# Fitting a nanobody to the strands and loops of a bacterial toxin

A proline sat between an arginine and a glycine in one loop of the target, a bacterial toxin, offering a small nonpolar ring in a largely charged neighborhood. That loop, together with nearby strands and loops, formed the site for a series of nanobody variants. Every structure and binding effect described here came from computation, with nothing measured at the bench.

Target sequence: MGSYRLTQAADEDFENIFDYGIDTFGLAQALKYQNNLKQKFADIATNPLLYPAVEHIRPGYRRCVYESHAIYYVFDDLGVLIVRILGQQDPGTAF

Starting nanobody: QVQLQESGGGLVQAGGSLRLSCTTSGRTSNIITVSWFRQAPGEEREFVGAIMASNGATDYADSVKGRFTISRDNAKNTFYLQMNSLKTEDTAVYYCAALARDGDDRNEPPTYWGQGTQVTVSS

Folding the sequences together gives this model.
């Protein structure tokens, strides 16, 4: 059973995505997207090597794309750490 | 914090082999990943390969796949880059880098860099 945690920055990313979704698409769509992101975090925790390494962005990082966002994470024997959740057009400015 | 020091660089003929070492010290139990990069003069730094500290899983750049192997010693303090079938285009300064946990996981894990070791492959 894999586990995951979010950094403070990833928690803020996650909340901002939800808030944007409410303001732009309404509560129902925002909840659906949020639940699907949580499911993707769980999928990552189950198979952390499934998604590509992005060592050229940051040593040790992997990236999972879901819809308009990229989930950047690392993992070790303590589990998966979700480091950032970024819009796909901004990876260089976030790091 | 983690400190890294590369060693084992030098001059080698094309087709030959060389093993680089990355010796780690400090809070080494916090290391998540050790990666190797290289940089030739006037070029951007290029990913070579990486190893996960927890389970030994490795990944390599396509340009070195099948020729280079990363491993870790039994004491877990030293990581190796075994370079076989060397080519003149492998000439570069080689760096090791470690991604390591910093406390309670609320912050992005920092990356620590070694100072580099020169590898020169002659024809």
């Amino acid at each position: 059973m894999g586990s995951y945690r979010l950094t403070q920055a990833a928690d803020e990313d996650f909340e901002n995505i939800f808030d944007y979704g409410i303001d732009t698409f309404g509560l129902a769509q925002a909840l659906k997207y949020q639940n699907n992101l949580k499911q993707k975090f769980a999928d990552i925790a189950t198979n952390p090597l499934l998604y590509p390494a992005v060592e050229h962005i940051r040593p040790g990082y992997r990236r999972c794309v879901y819809e308009s966002h990229a989930i950047y994470y690392v993992f070790d024997d303590l589990g998966v750490l979700i480091v950032r959740i970024l819009g796909q057009q901004d990876p260089g400015t976030a790091f | 914090q983690v400190q890294l020091q590369e060693s084992g660089g030098g001059l080698v003929q094309a087709g030959g082999s060389l093993r680089l070492s990355c010796t780690t010290s400090g809070r080494t139990s916090n290391i998540i990943t050790v990666s190797w990069f290289r940089q030739a003069p006037g070029e951007e730094r290029e990913f070579v390969g990486a190893i996960m500290a927890s389970n030994g899983a490795t990944d390599y750049a396509d340009s070195v796949k099948g020729r280079f192997t990363i491993s870790r010693d039994n004491a877990k303090n030293t990581f190796y880059l075994q370079m076989n079938s060397l080519k003149t285009e492998d000439t570069a300064v080689y760096y090791c880098a470690a991604l390591a946990r910093d406390g309670d996981d609320r912050n992005e894990p920092p990356t620590y860099w070694g100072q580099g070791t020169q590898v020169t492959v002659s024809s």

Residues are numbered sequentially along each chain, without an antibody numbering scheme. Each round made one edit to the binder and compared the result with the incumbent, the best design up to then.

## CDR3 and CDR2 along the target's strands

Round 1 tried P109V, replacing a CDR3 proline that rested against target L81. Once the edit was made, the binder was predicted to grip far more loosely than the incumbent, and no reliable docked arrangement emerged. Valine is also nonpolar, so the missing ingredient may have been proline's constraint on the backbone.

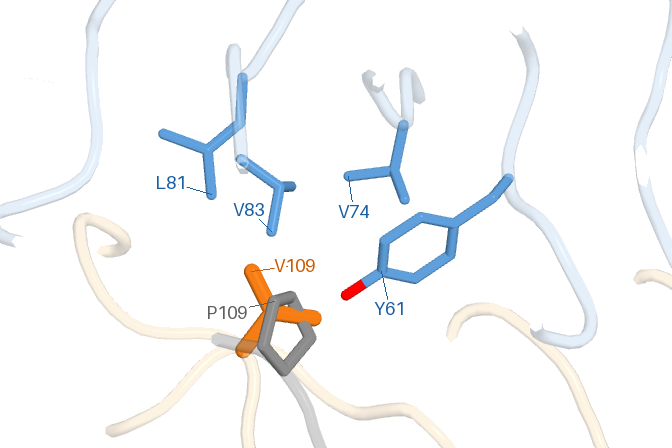
P109V beside target Y61, V74, L81 and V83, with the old side chain gray, the new one orange and target residues blue. Here and below, any dashes link polar atoms that lie close in one sampled model; some don't hold up in repeat predictions, and the text doesn't count them.

Round 2 made M52Q in CDR2, where methionine lay against target F75. Predicted recognition improved, and this variant became the incumbent. Glutamine kept the contact and added a hydrogen bond to the F75 backbone, probably benefiting from a polar tip on a side chain of similar reach.

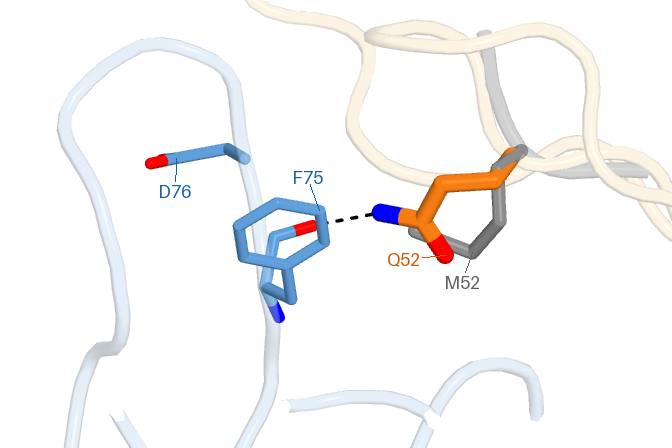
M52Q beside target F75 and D76.

Round 3 tested S54K at a CDR2 serine touching target D76 and D77. The modelled hold was weaker. Lysine retained only the D77 contact. A positive charge looks attractive beside aspartates, but this spot may have suited a short side chain better.

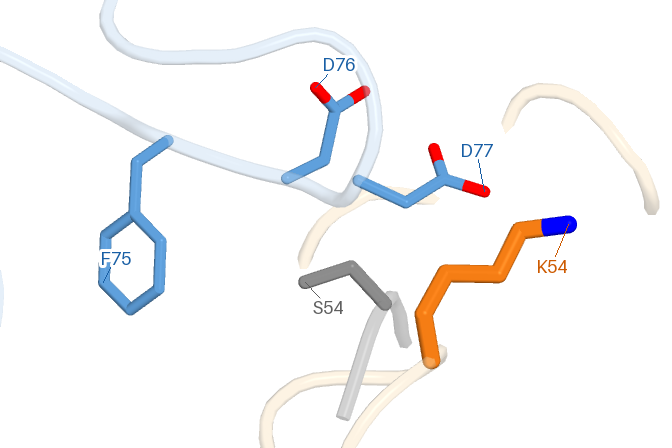
S54K beside target F75, D76 and D77.

## The charged residues of CDR3

Round 4 introduced E108W, replacing a glutamate that leaned on target V83 and F95. With tryptophan there, the binder was expected to grip far more loosely. It could not be placed on the target with confidence, perhaps because the large ring did not fit where a slender acid had.

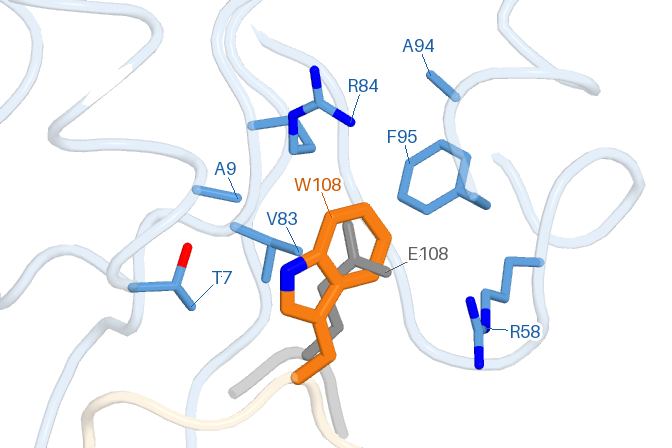
E108W among target R58, V83, R84 and F95.

Round 5 tried R101S. The arginine had formed a salt bridge with target D76 and touched target L78. Computed recognition improved, so the edit joined M52Q in the incumbent. Serine made no lasting target contact, while binder S54 lost target D76 and binder E108 lost target F95. Those losses did not explain the gain. One possibility was relief of repulsion from target R5, which lay near the arginine in the starting design.

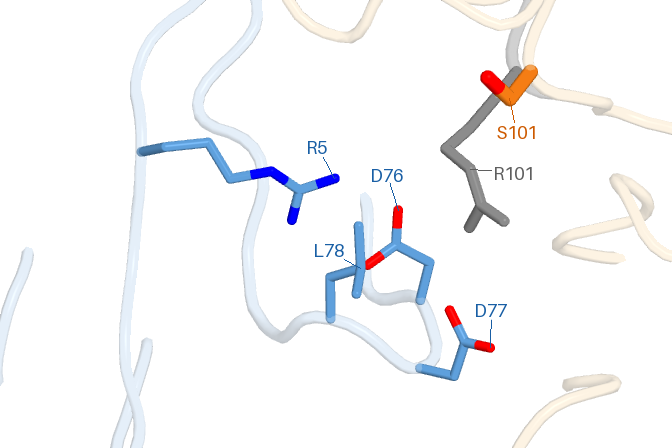
R101S beside target R5, D76, D77 and L78.

Round 6 made R106V. This arginine had hydrogen-bonded to the backbone of target L6, formed a salt bridge with target D11, and met target Q8 through both packing and a backbone-to-backbone hydrogen bond. The predicted hold was far weaker, with no dependable model of the complex. Short, uncharged valine presumably could not sustain that network.

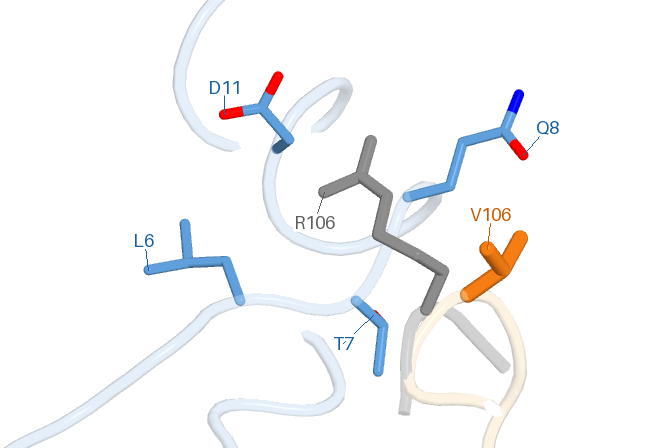
R106V beside target L6, T7, Q8 and D11.

## Around target V74 and the acidic loop

Round 7 returned to CDR2 with S54R, where serine now touched only target D77. After the edit, the computed grip was far looser. Arginine reached target F75 and D77 and hydrogen-bonded to the D76 backbone, while binder E108 regained target F95. These extra contacts did not account for the result, though both lysine and arginine suggested that a long, positive side chain was unwelcome here.

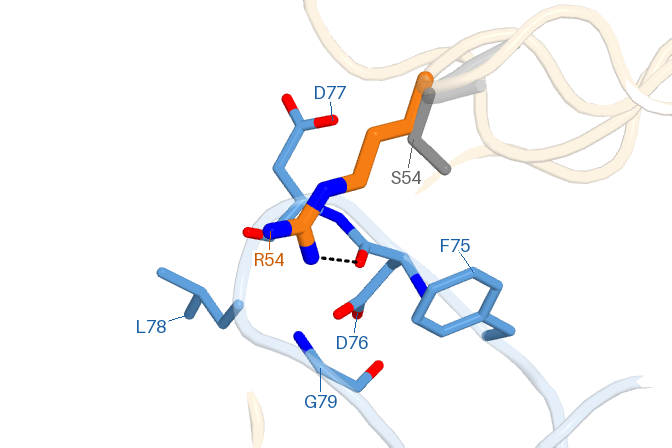
S54R beside target F75, D76, D77 and L78.

Round 8 tested L99P at a CDR3 leucine nestled against target G60, Y61 and V74. Predicted recognition was far poorer, and the binder's placement became uncertain. Proline probably filled this patch less well, and it may also have distorted the start of CDR3.

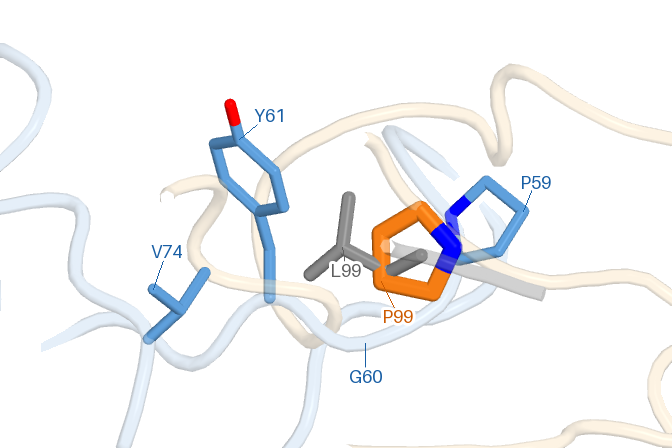
L99P, with the variant laid onto the earlier design's pose, beside target P59, G60, Y61 and V74.

Round 9 introduced I32W in CDR1, where isoleucine contacted target D76. The binder's hold was predicted to weaken. Tryptophan spread across target V74, D76 and L81 and hydrogen-bonded to D76, but binder L99 lost target Y61. The larger ring may have won its contacts at the expense of neighboring packing.

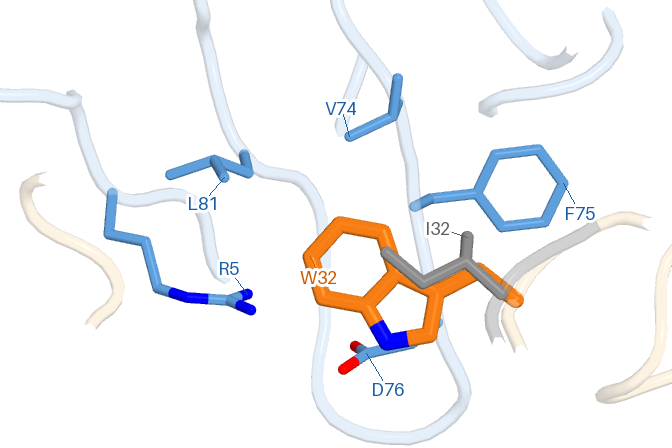
I32W among target R5, V74, D76 and L81.

## CDR3 between target L81 and R58

Round 10 tried P109L, again replacing the proline next to target L81. With leucine in place, the binder was expected to grip far more loosely, and no trustworthy bound structure resulted. Both nonpolar replacements had now fared badly, strengthening the inference that the ring's shape or rigidity mattered.

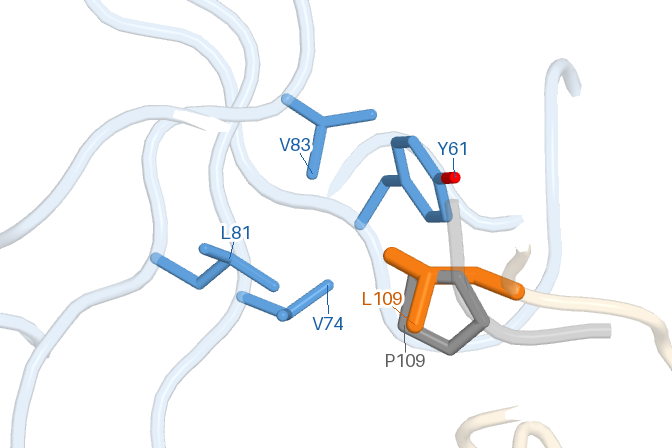
P109L beside target Y61, V74, L81 and V83.

Round 11 made E108Y. In this incumbent, glutamate formed a salt bridge with target R58, hydrogen-bonded to target Y61, and lay against Y61 and V83. Modelled recognition was far poorer, with no convincing binding geometry. Like tryptophan, tyrosine added bulk and removed a negative charge, and either change could have been responsible.

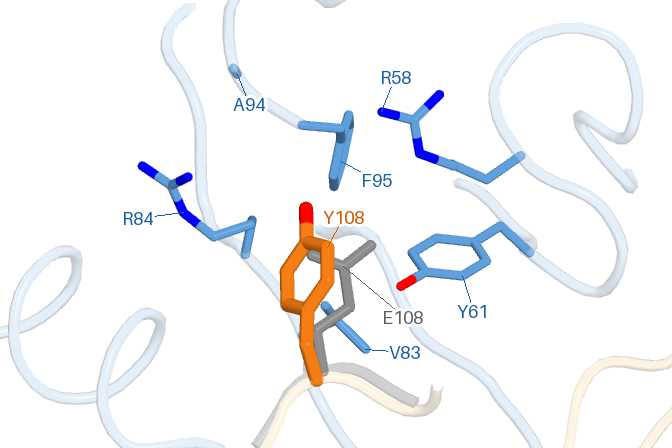
E108Y among target R58, Y61, V83 and F95.

Round 12 tested T111V at a threonine touching target P59. The predicted hold was stronger, and the incumbent became M52Q/R101S/T111V. Valine contacted both target R58 and P59. Elsewhere, binder D59 gained a salt bridge with target R62, and binder P109 gained a backbone hydrogen bond to R58. Trading a hydroxyl for a methyl probably suited the proline ring and the arginine's hydrocarbon stem, with little change in size.

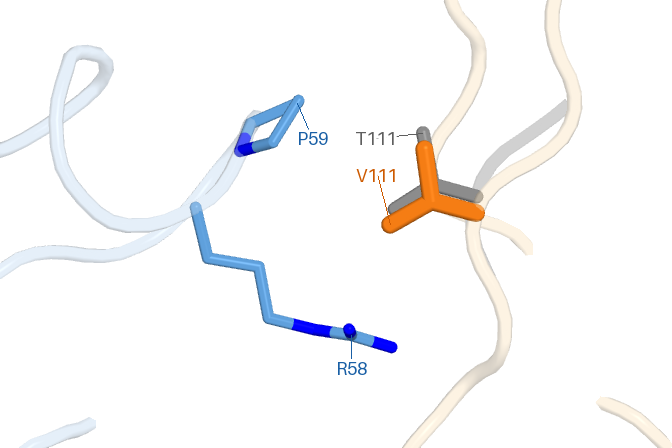
T111V beside target R58 and P59.

## The interface rim and the proline loop

Round 13 introduced N107A at a CDR3 asparagine that only grazed target T7 and L81. Once it was made, the computed grip was looser. Alanine grazed the same residues, but binder D105 exchanged its salt bridge with target R5 for a backbone hydrogen bond and moved clear of target D76. Binder R106 lost its packing against target Q8, while binder Q52 picked up packing against target F75. The asparagine may have helped position its CDR3 neighbors.

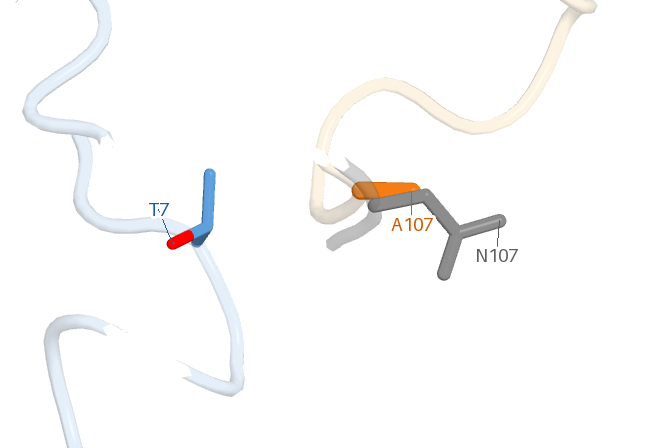
N107A beside target T7.

Round 14 tried A97W at the base of CDR3, where alanine met target P59. Recognition was predicted to be far poorer. Tryptophan touched target R58 and P59, and binder T33, S35 and F47 also gained contact with P59. However, target E55 lost its hydrogen bond from binder S35 and its contact with binder F37, and binder I32 left target D76. The added bulk seemed to shift how the whole face was seated.

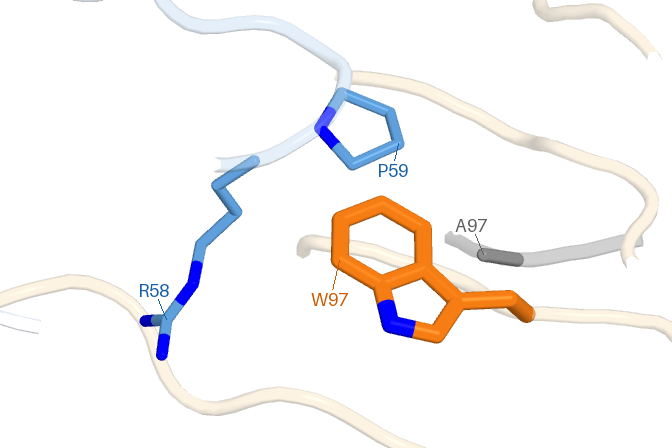
A97W beside target R58 and P59.

Round 15 made D105V in CDR3. The aspartate had formed a salt bridge with target R5 while sitting near the like charge of target D76. The modelled hold was weaker. Valine only brushed target R5, L78 and L81, and the bridge from binder D59 to target R62 also disappeared. The attraction to R5 had probably outweighed any repulsion from D76.

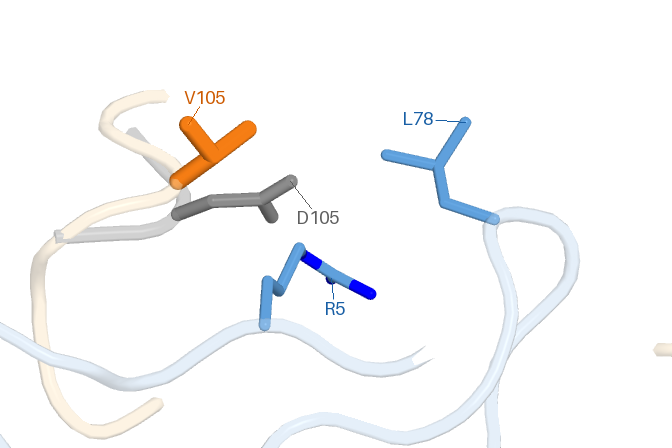
D105V beside target R5 and L78.

Round 16 tested N55S at a CDR2 asparagine in marginal contact with target L49 and F75. With this edit, the binder was expected to grip about as tightly as the incumbent, which stayed in place. Serine was similarly peripheral. Binder A50 and Q52 gained packing against target E55 and F75, respectively, while binder R106 lost its packing against target Q8. These shifts may have offset each other.

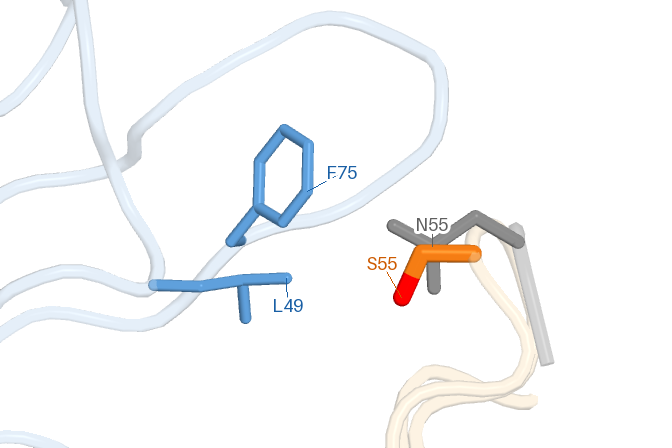
N55S beside target L49 and F75.

Round 17 introduced P110M at a CDR3 proline that skimmed target R58. The predicted hold was far weaker. Methionine made equally slight contact, binder P109 gained target V83, and binder D59 lost its salt bridge with target R62. Direct contacts explained little, so this proline may also have served to shape the loop.

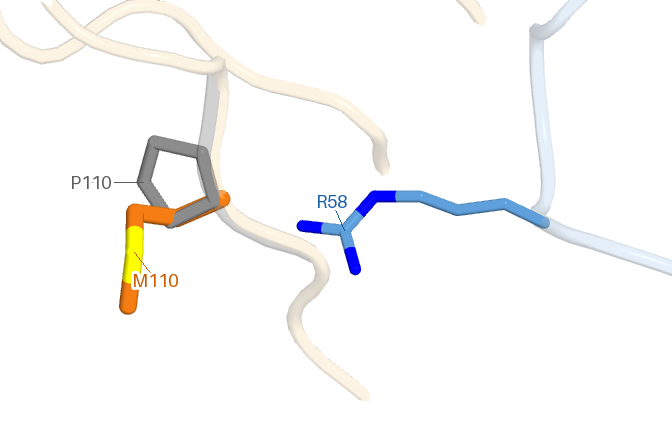
P110M beside target R58.

## The interface as a whole

The best design carried M52Q/R101S/T111V and ranked far above the start in predicted binding.

Final nanobody: QVQLQESGGGLVQAGGSLRLSCTTSGRTSNIITVSWFRQAPGEEREFVGAIQASNGATDYADSVKGRFTISRDNAKNTFYLQMNSLKTEDTAVYYCAALASDGDDRNEPPVYWGQGTQVTVSS

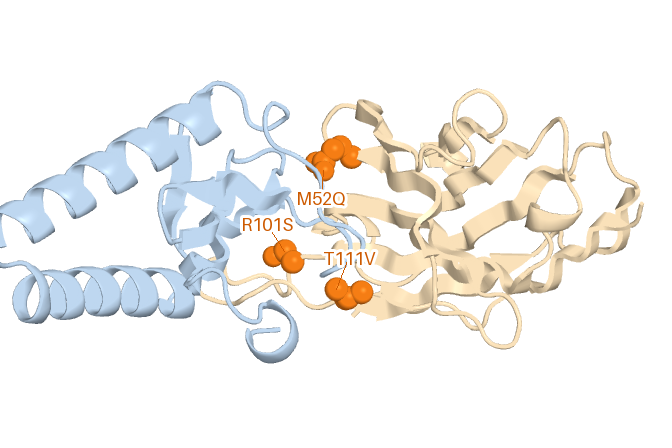
The final complex, with the target pale blue, the binder pale orange and the side chains changed by M52Q/R101S/T111V as orange spheres.

The predictions favored a binder that relied heavily on CDR3. Its L99 covered target G60, Y61 and V74, while small A97 and nonpolar V111 joined framework F37 and W113 around target P59. Polar contacts were best served by an acidic D105 facing target R5, a long R106 beside target Q8, E108 hydrogen-bonded to target Y61, and the amide of CDR2's Q52 at the backbone of target F75.

They also favored keeping binder P109, P110 and N107, probably for loop shape, and using small serines at binder positions 54 and 101. The changes to avoid in the binder were large aromatics at 32, 97 or 108, proline at 99, valine in place of the charges at 105 or 106, and long, positive side chains beside the target's acidic loop.